# Mutating a minibinder against FAM136A

The target is protein FAM136A from Brachionus.

Target sequence: MENFANKVQEEIDSIDREYLRKIQGNMFRCNANCCDNPNISQTDLERCLETCSHPAVKAQQFMNQQMQEIQDRVQRCLMSCADEIKDKAMFNKAEDLVNSAEMKKCSAKCEDEMLKILPNYTKKMREWLSKGNNL

Starting binder: MREIANEALEVLSDPKMSDEEFEKRLYDMLSRAEDLVNNSEGMSEIEKEAVQKLFDRLLLLAIQIKAGANVRDKFTVNSTKKAVRDVLKMIS

Modelled complex:
Amino acid sequence: MENFANKVQEEIDSIDREYLRKIQGNMFRCNANCCDNPNISQTDLERCLETCSHPAVKAQQFMNQQMQEIQDRVQRCLMSCADEIKDKAMFNKAEDLVNSAEMKKCSAKCEDEMLKILPNYTKKMREWLSKGNNL
Amino acid sequence: MREIANEALEVLSDPKMSDEEFEKRLYDMLSRAEDLVNNSEGMSEIEKEAVQKLFDRLLLLAIQIKAGANVRDKFTVNSTKKAVRDVLKMIS
Repeated sequence: MENFANKVQEEIDSIDREYLRKIQGNMFRCNANCCDNPNISQTDLERCLETCSHPAVKAQQFMNQQMQEIQDRVQRCLMSCADEIKDKAMFNKAEDLVNSAEMKKCSAKCEDEMLKILPNYTKKMREWLSKGNNL
Repeated sequence: MREIANEALEVLSDPKMSDEEFEKRLYDMLSRAEDLVNNSEGMSEIEKEAVQKLFDRLLLLAIQIKAGANVRDKFTVNSTKKAVRDVLKMIS
């Protein structure tokens, strides 16, 4: 799973540079404008700052949801491997199952499958972020 | 099984623990949870379900580490801690 984890980090870094960082920068500039306004109360300032944060909060919520879905798929694949190996009654101890050649081989298949579907998630991430439907 | 679950929360929450010590502690907890699953005759049905869930989650962590995944990132730690807390609620 190391190759998959590295690829995911690489894609997240790319999406950050293309979209998320710009959204964050816009939020900070919006915040600065709120603070520079001498004509609003402290309560109005808090609401101004909260409004500035909405696009960044929505983008982060969407990204977290996509990452959770990816993680859930990895976990289901690895546990399916463990269940199949347990069904064959090959090991009495969980540690031996974890260290088995069978588990290593099945985990490698999980990595290959996850690498193939990762573009579906990153494409969805880029499409969502590019459309500006954050609200 | 509360002892194992509370230890898991402690281990997951320790940013200073080396990866080597984390793995050592994980396999110890996994072995102890497995022993409880295998010796569950005196447990209620809810207790049996809880210890099975705890064992499965510790097993998943060990499998992920062996597969080369980093399980100590903030996202994975928080997800794992939630699962362990849910086990503790089942037996409270």

All structures and binding changes here are computed from modelled interfaces rather than measured.

## Design 1

Mutating binder Leu30 to Lys and Phe75 to Tyr greatly reduces predicted binding. In helix 2, Leu30 rests against target Ala94; lysine loses that contact, and nearby Glu34 lets go of target Lys93 and Ala94. In helix 4, the ring at 75 shifts from target Gln68 and Gln71 toward Met63 and Asn64. The disrupted helix 2 patch is the likelier cause.

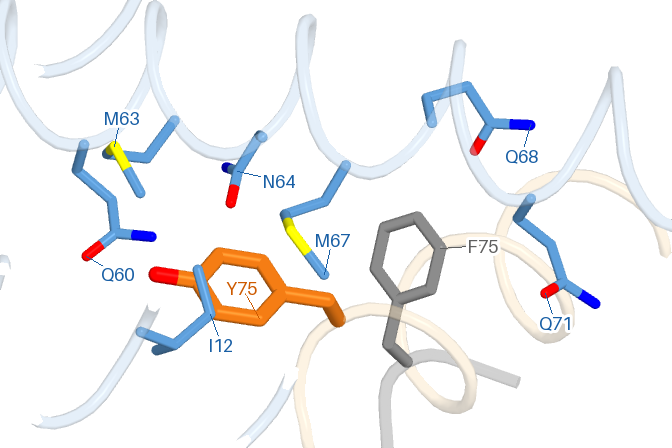
Phe75 to Tyr near target Met63, Asn64 and Met67, with the old side chain gray, the new one orange and target residues blue. Here and below, any dashes link polar atoms that lie close in one sampled model; the description keeps to bonds found in a majority of the models.

## Design 2

With Ile63 to Ser and Ala69 to Asp, predicted binding is again sharply reduced. Ile63, in helix 3, lies against target Leu78 and Met103, which small, polar serine only grazes. Asp69, in a loop, reaches target Ala5 but brings negative charge near target Glu111. Lost hydrophobic burial and repulsion could both contribute.

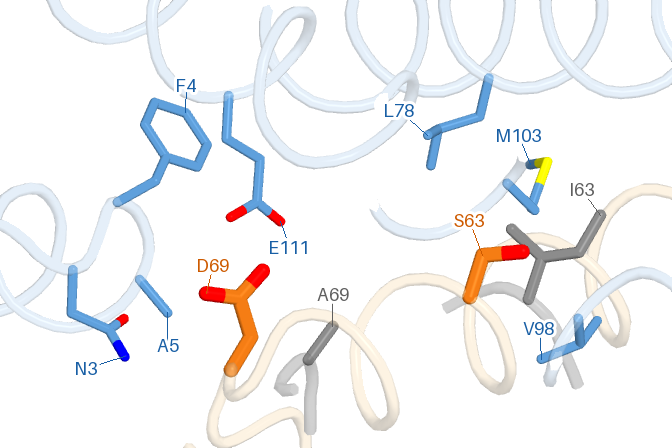
Ile63 to Ser and Ala69 to Asp, with target Leu78, Met103, Ala5 and Glu111.

## Design 3

Ser79 to Tyr and Thr80 to Asn, both in helix 4, improve predicted binding and become the baseline. Serine only brushes target Gln68, whereas tyrosine spans target Gln68, Gln71 and Gln75 and hydrogen-bonds to Asp72. Binder Arg57 and Gln64 also gain hydrogen bonds to target Gln75. Neither residue at 80 makes steady contact, so tyrosine is the more plausible contributor.

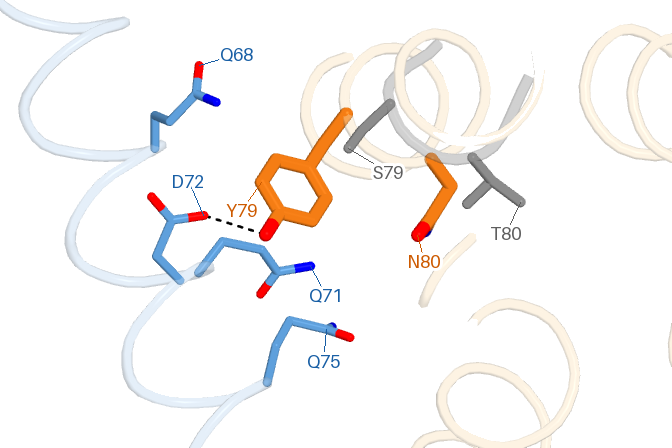
Ser79 to Tyr and Thr80 to Asn, with target Gln68, Gln71, Asp72 and Gln75.

## Design 4

Combining Leu30 to Val, Leu60 to Ile and Ala69 to Arg reduces predicted binding. The shorter valine scarcely reaches target Ala94, and binder Tyr27 loses target Glu95 and Val98. Ile60, in helix 3, keeps leucine's target partners Gln75, Leu78 and Met79, while Arg69 gains target Ser107 and Glu111. As in design 1, a loosened helix 2 may be the cost.

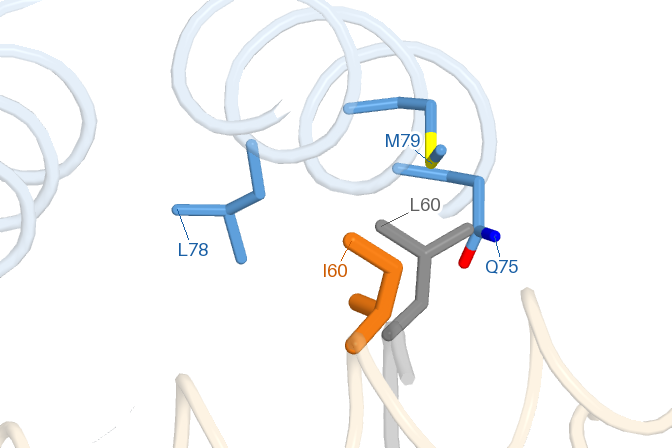
Leu60 to Ile beside target Gln75, Leu78 and Met79.

## Design 5

Gln64 to Glu, Asp73 to Ser and Phe75 to Tyr leave predicted binding essentially unchanged, so design 3 stays the baseline. Glutamate preserves glutamine's hydrogen bond to target Gln75 and its contact with Leu78. Loop position 73 has no steady partner either way. Tyr75 again moves toward target Met63 and Asn64, now reaching Ile12, which suggests Lys30 was the main liability in design 1.

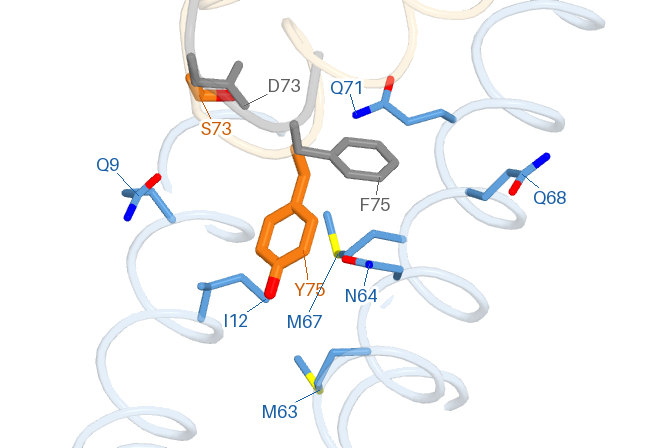
Phe75 to Tyr and Asp73 to Ser, with target Gln9, Ile12, Met63, Asn64 and Met67.

## Design 6

After Tyr27 to Phe, Glu34 to Asp and Thr76 to Ser, predicted binding is about the same. Phenylalanine still covers target Glu95 and Val98, so the hydroxyl looks dispensable. Asp34 loses target Lys93 but keeps the hydrogen bond to the Ala94 backbone, perhaps the more useful interaction. Ser76 gives up only a glancing contact with target Gln71.

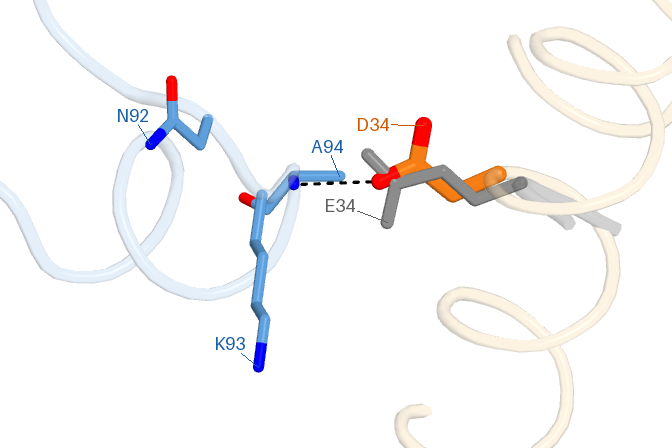
Glu34 to Asp beside target Asn92, Lys93 and Ala94.

## Design 7

Changing Ile63 to Arg and Gln64 to Phe greatly reduces predicted binding. Neither new residue can be placed reliably, so their contacts offer no explanation. Isoleucine sits among target Leu78, Val98 and Met103, where a charge would probably be costly, and phenylalanine cannot reproduce glutamine's hydrogen bond to target Gln75.

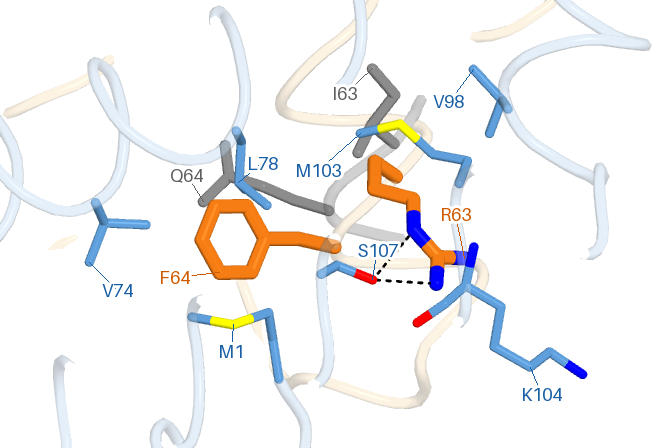
Ile63 to Arg and Gln64 to Phe, with target Val74, Leu78, Val98 and Met103.

## Design 8

Tyr27 to Phe paired with Gln64 to Glu leaves predicted binding effectively unchanged. Both conservative mutations retain their target partners: Glu95 and Val98 for the ring, Gln75 and Leu78 for the glutamate. Binder Lys66 loses its hydrogen bond to target Asn99, as it does in design 6, with no evident penalty.

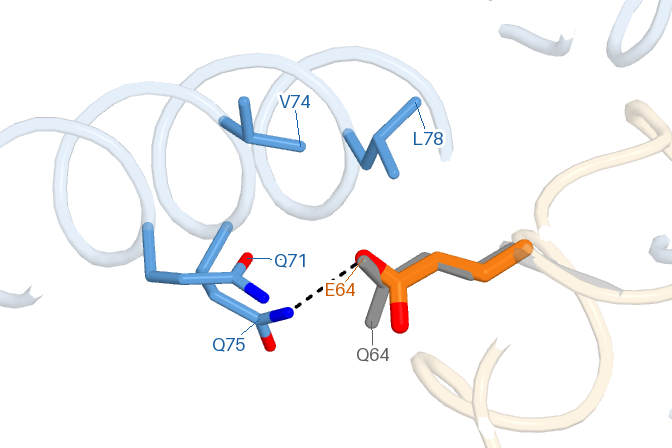
Gln64 to Glu among target Gln71, Val74, Gln75 and Leu78.

## Design 9

With Gln64 to Asn and Tyr79 to Gln, predicted binding is much reduced. Asparagine, one carbon shorter, loses the hydrogen bond to target Gln75 and hardly reaches Leu78. Gln79 replaces tyrosine's broad coverage with a hydrogen bond to target Gln68. Thinning both contacts together probably explains the drop.

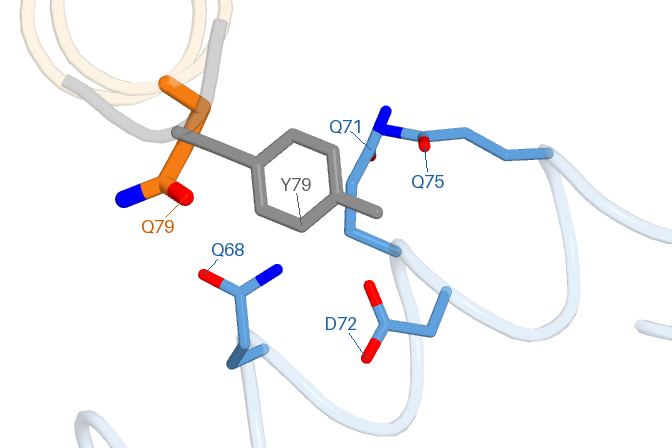
Tyr79 to Gln beside target Gln68, Gln71, Asp72 and Gln75.

## Design 10

Ile63 to Trp, Gln64 to Ser and Tyr79 to His together bring a large reduction in predicted binding. Tryptophan keeps isoleucine's partners and extends to target Lys104 and Ser107, but its bulk may hold the helices apart. Ser64 makes no steady contact, and His79 loses target Asp72 and Gln75. Any of these could be responsible.

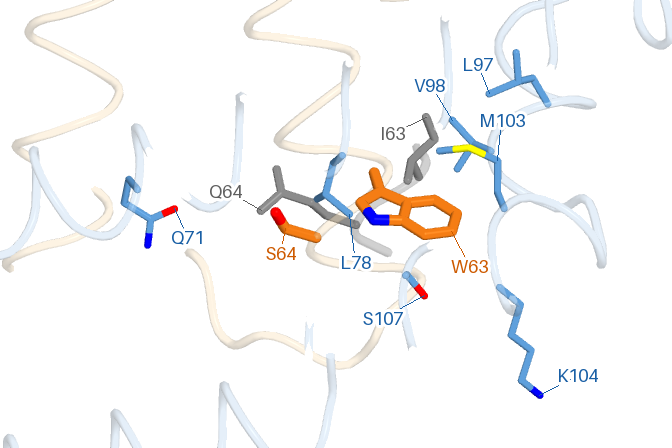
Ile63 to Trp and Gln64 to Ser, with target Leu78, Val98, Met103, Lys104 and Ser107.

## Design 11

Mutating Leu60 to Tyr and Gln64 to Val leaves predicted binding roughly level. Tyrosine keeps leucine's contacts, adds target Val74 and hydrogen-bonds to Gln71. Valine stays against target Leu78 but cannot hydrogen-bond to Gln75. Either the changes offset each other or that bond matters little.

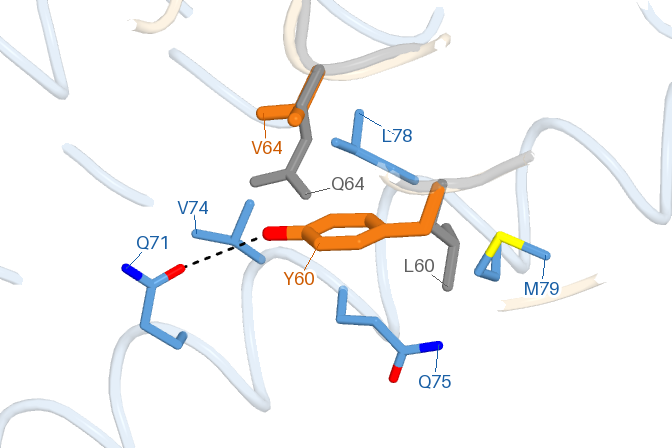
Leu60 to Tyr and Gln64 to Val, with target Gln71, Val74, Gln75, Leu78 and Met79.

## Design 12

Leu60 to Ala, Phe75 to Tyr and Tyr79 to Ala improve predicted binding, giving a new baseline. Ala60 only skims leucine's former partners, and Ala79 retains just target Gln68 and Gln71. Tyr75, however, nestles among target Ile12, Gln60, Met63, Asn64 and Met67, and binder Arg57 forms a salt bridge with target Asp72.

Tyr75 brought no net gain in earlier combinations, so the alanines may let the helices settle into a fit that suits it. No design separates these contributions.

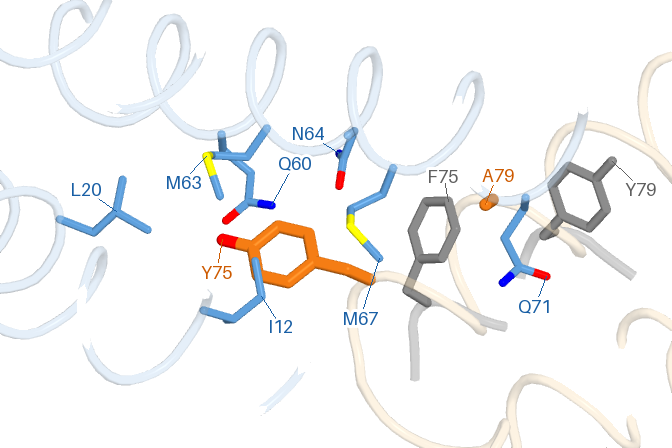
Phe75 to Tyr and Tyr79 to Ala, with target Ile12, Gln60, Met63, Asn64, Met67 and Gln71.

## Design 13

With Tyr75 to Phe and Ala79 to Leu, predicted binding is strongly reduced. Phenylalanine keeps only target Ile12, leucine shifts from target Gln71 to Met67, and binder Lys74 loses its hydrogen bond to target Gln60. The ring may need its hydroxyl in this partly polar site, or leucine may wedge helix 4 away.

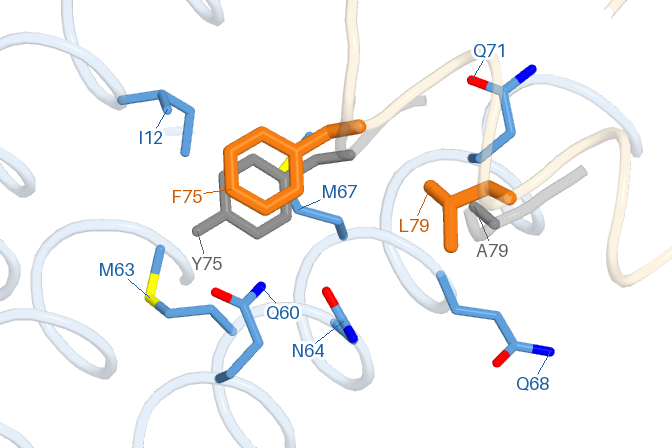
Tyr75 to Phe and Ala79 to Leu, with target Ile12, Gln60, Met67, Gln68 and Gln71.

## Design 14

Glu34 to Lys, Leu59 to Val and Tyr75 to Arg greatly reduce predicted binding. Lys34 abandons target Lys93 and Ala94, consistent with like-charge repulsion and the loss of a hydrogen-bond acceptor. Val59, in helix 3, keeps target Met79. Arg75 hydrogen-bonds to target Gln60 and Asn64, but its charge may sit poorly beside Ile12, Met63 and Met67.

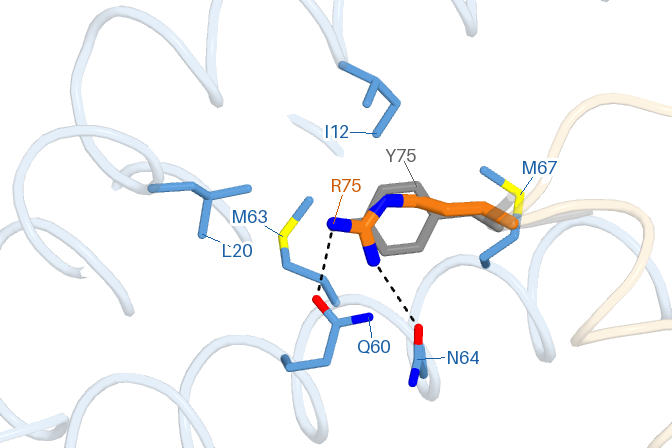
Tyr75 to Arg among target Ile12, Gln60, Met63, Asn64 and Met67.

## Design 15

For Ala62 to Ser, Ile63 to Tyr and Lys74 to Gln, predicted binding is reduced. Serine loosens helix 3's contact with target Val98, and Gln74, in helix 4, loses lysine's hydrogen bond to target Gln60. Tyr63 keeps its hydrophobic partners and hydrogen-bonds to target Ser107, yet, as with tryptophan, extra reach does not rescue the design.

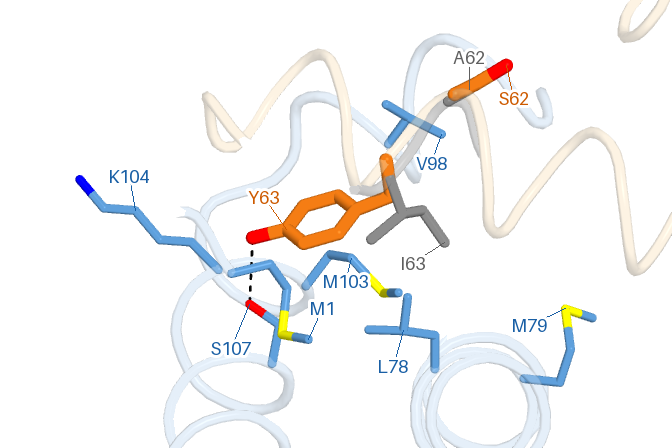
Ile63 to Tyr and Ala62 to Ser, with target Leu78, Val98, Met103 and Ser107.

## Design 16

Ala69 to Leu, Lys74 to Gln and Tyr75 to Ile leave predicted binding substantially reduced. Leu69 still meets target Met1, but Gln74 loses target Gln60, and Ile75 retains only target Met67. Binder Arg57's salt bridge also disappears. Isoleucine probably lacks the reach to fill tyrosine's site.

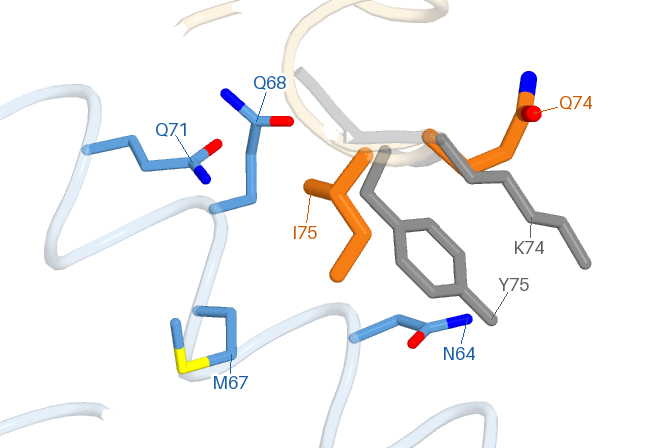
Tyr75 to Ile and Lys74 to Gln, with the old binder overlaid on the new pose beside target Asn64, Met67, Gln68 and Gln71.

## What FAM136A wants from a binder

Design 12 is the best overall, with a confidently modelled interface and predicted binding greatly improved over the start. It carries Leu60 to Ala, Phe75 to Tyr, Ser79 to Ala and Thr80 to Asn.

Final binder: MREIANEALEVLSDPKMSDEEFEKRLYDMLSRAEDLVNNSEGMSEIEKEAVQKLFDRLLALAIQIKAGANVRDKYTVNANKKAVRDVLKMIS

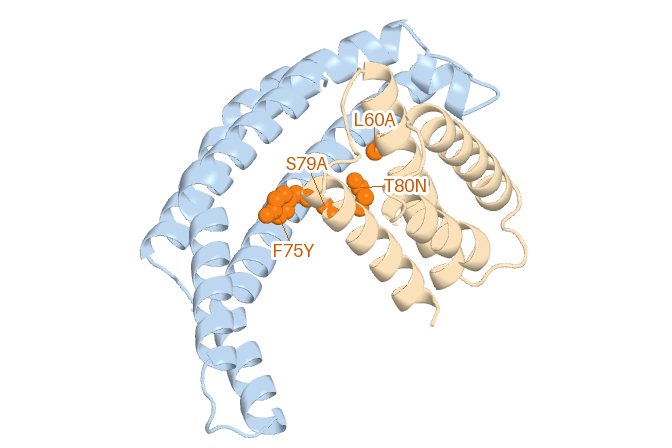
The final complex, with the target pale blue, the binder pale orange and side chains that differ from the start as orange spheres.

The predictions favor three anchors, although every design changes several residues, so individual roles remain inferences. Binder helix 2 needs leucine at 30 against target Ala94 and an acidic residue at 34 to hydrogen-bond to its backbone. Helix 3 needs a medium-sized hydrophobe, Ile63, among target Leu78, Val98 and Met103. Helix 4 does best with Tyr75 among target Ile12, Met63 and Met67, accompanied by alanines at binder positions 60 and 79. Binder Arg57 and Lys74 add polar links to target Asp72 and Gln60.

There is some latitude: position 27 accepts phenylalanine, and 64 tolerates glutamate or, alongside Tyr60, valine, both of which maintain contact with target Leu78. The predictions argue against lysine at 30 or 34, shortening Leu30, putting small polar, charged or aromatic residues at 63, and replacing Tyr75 once the alanines are in place.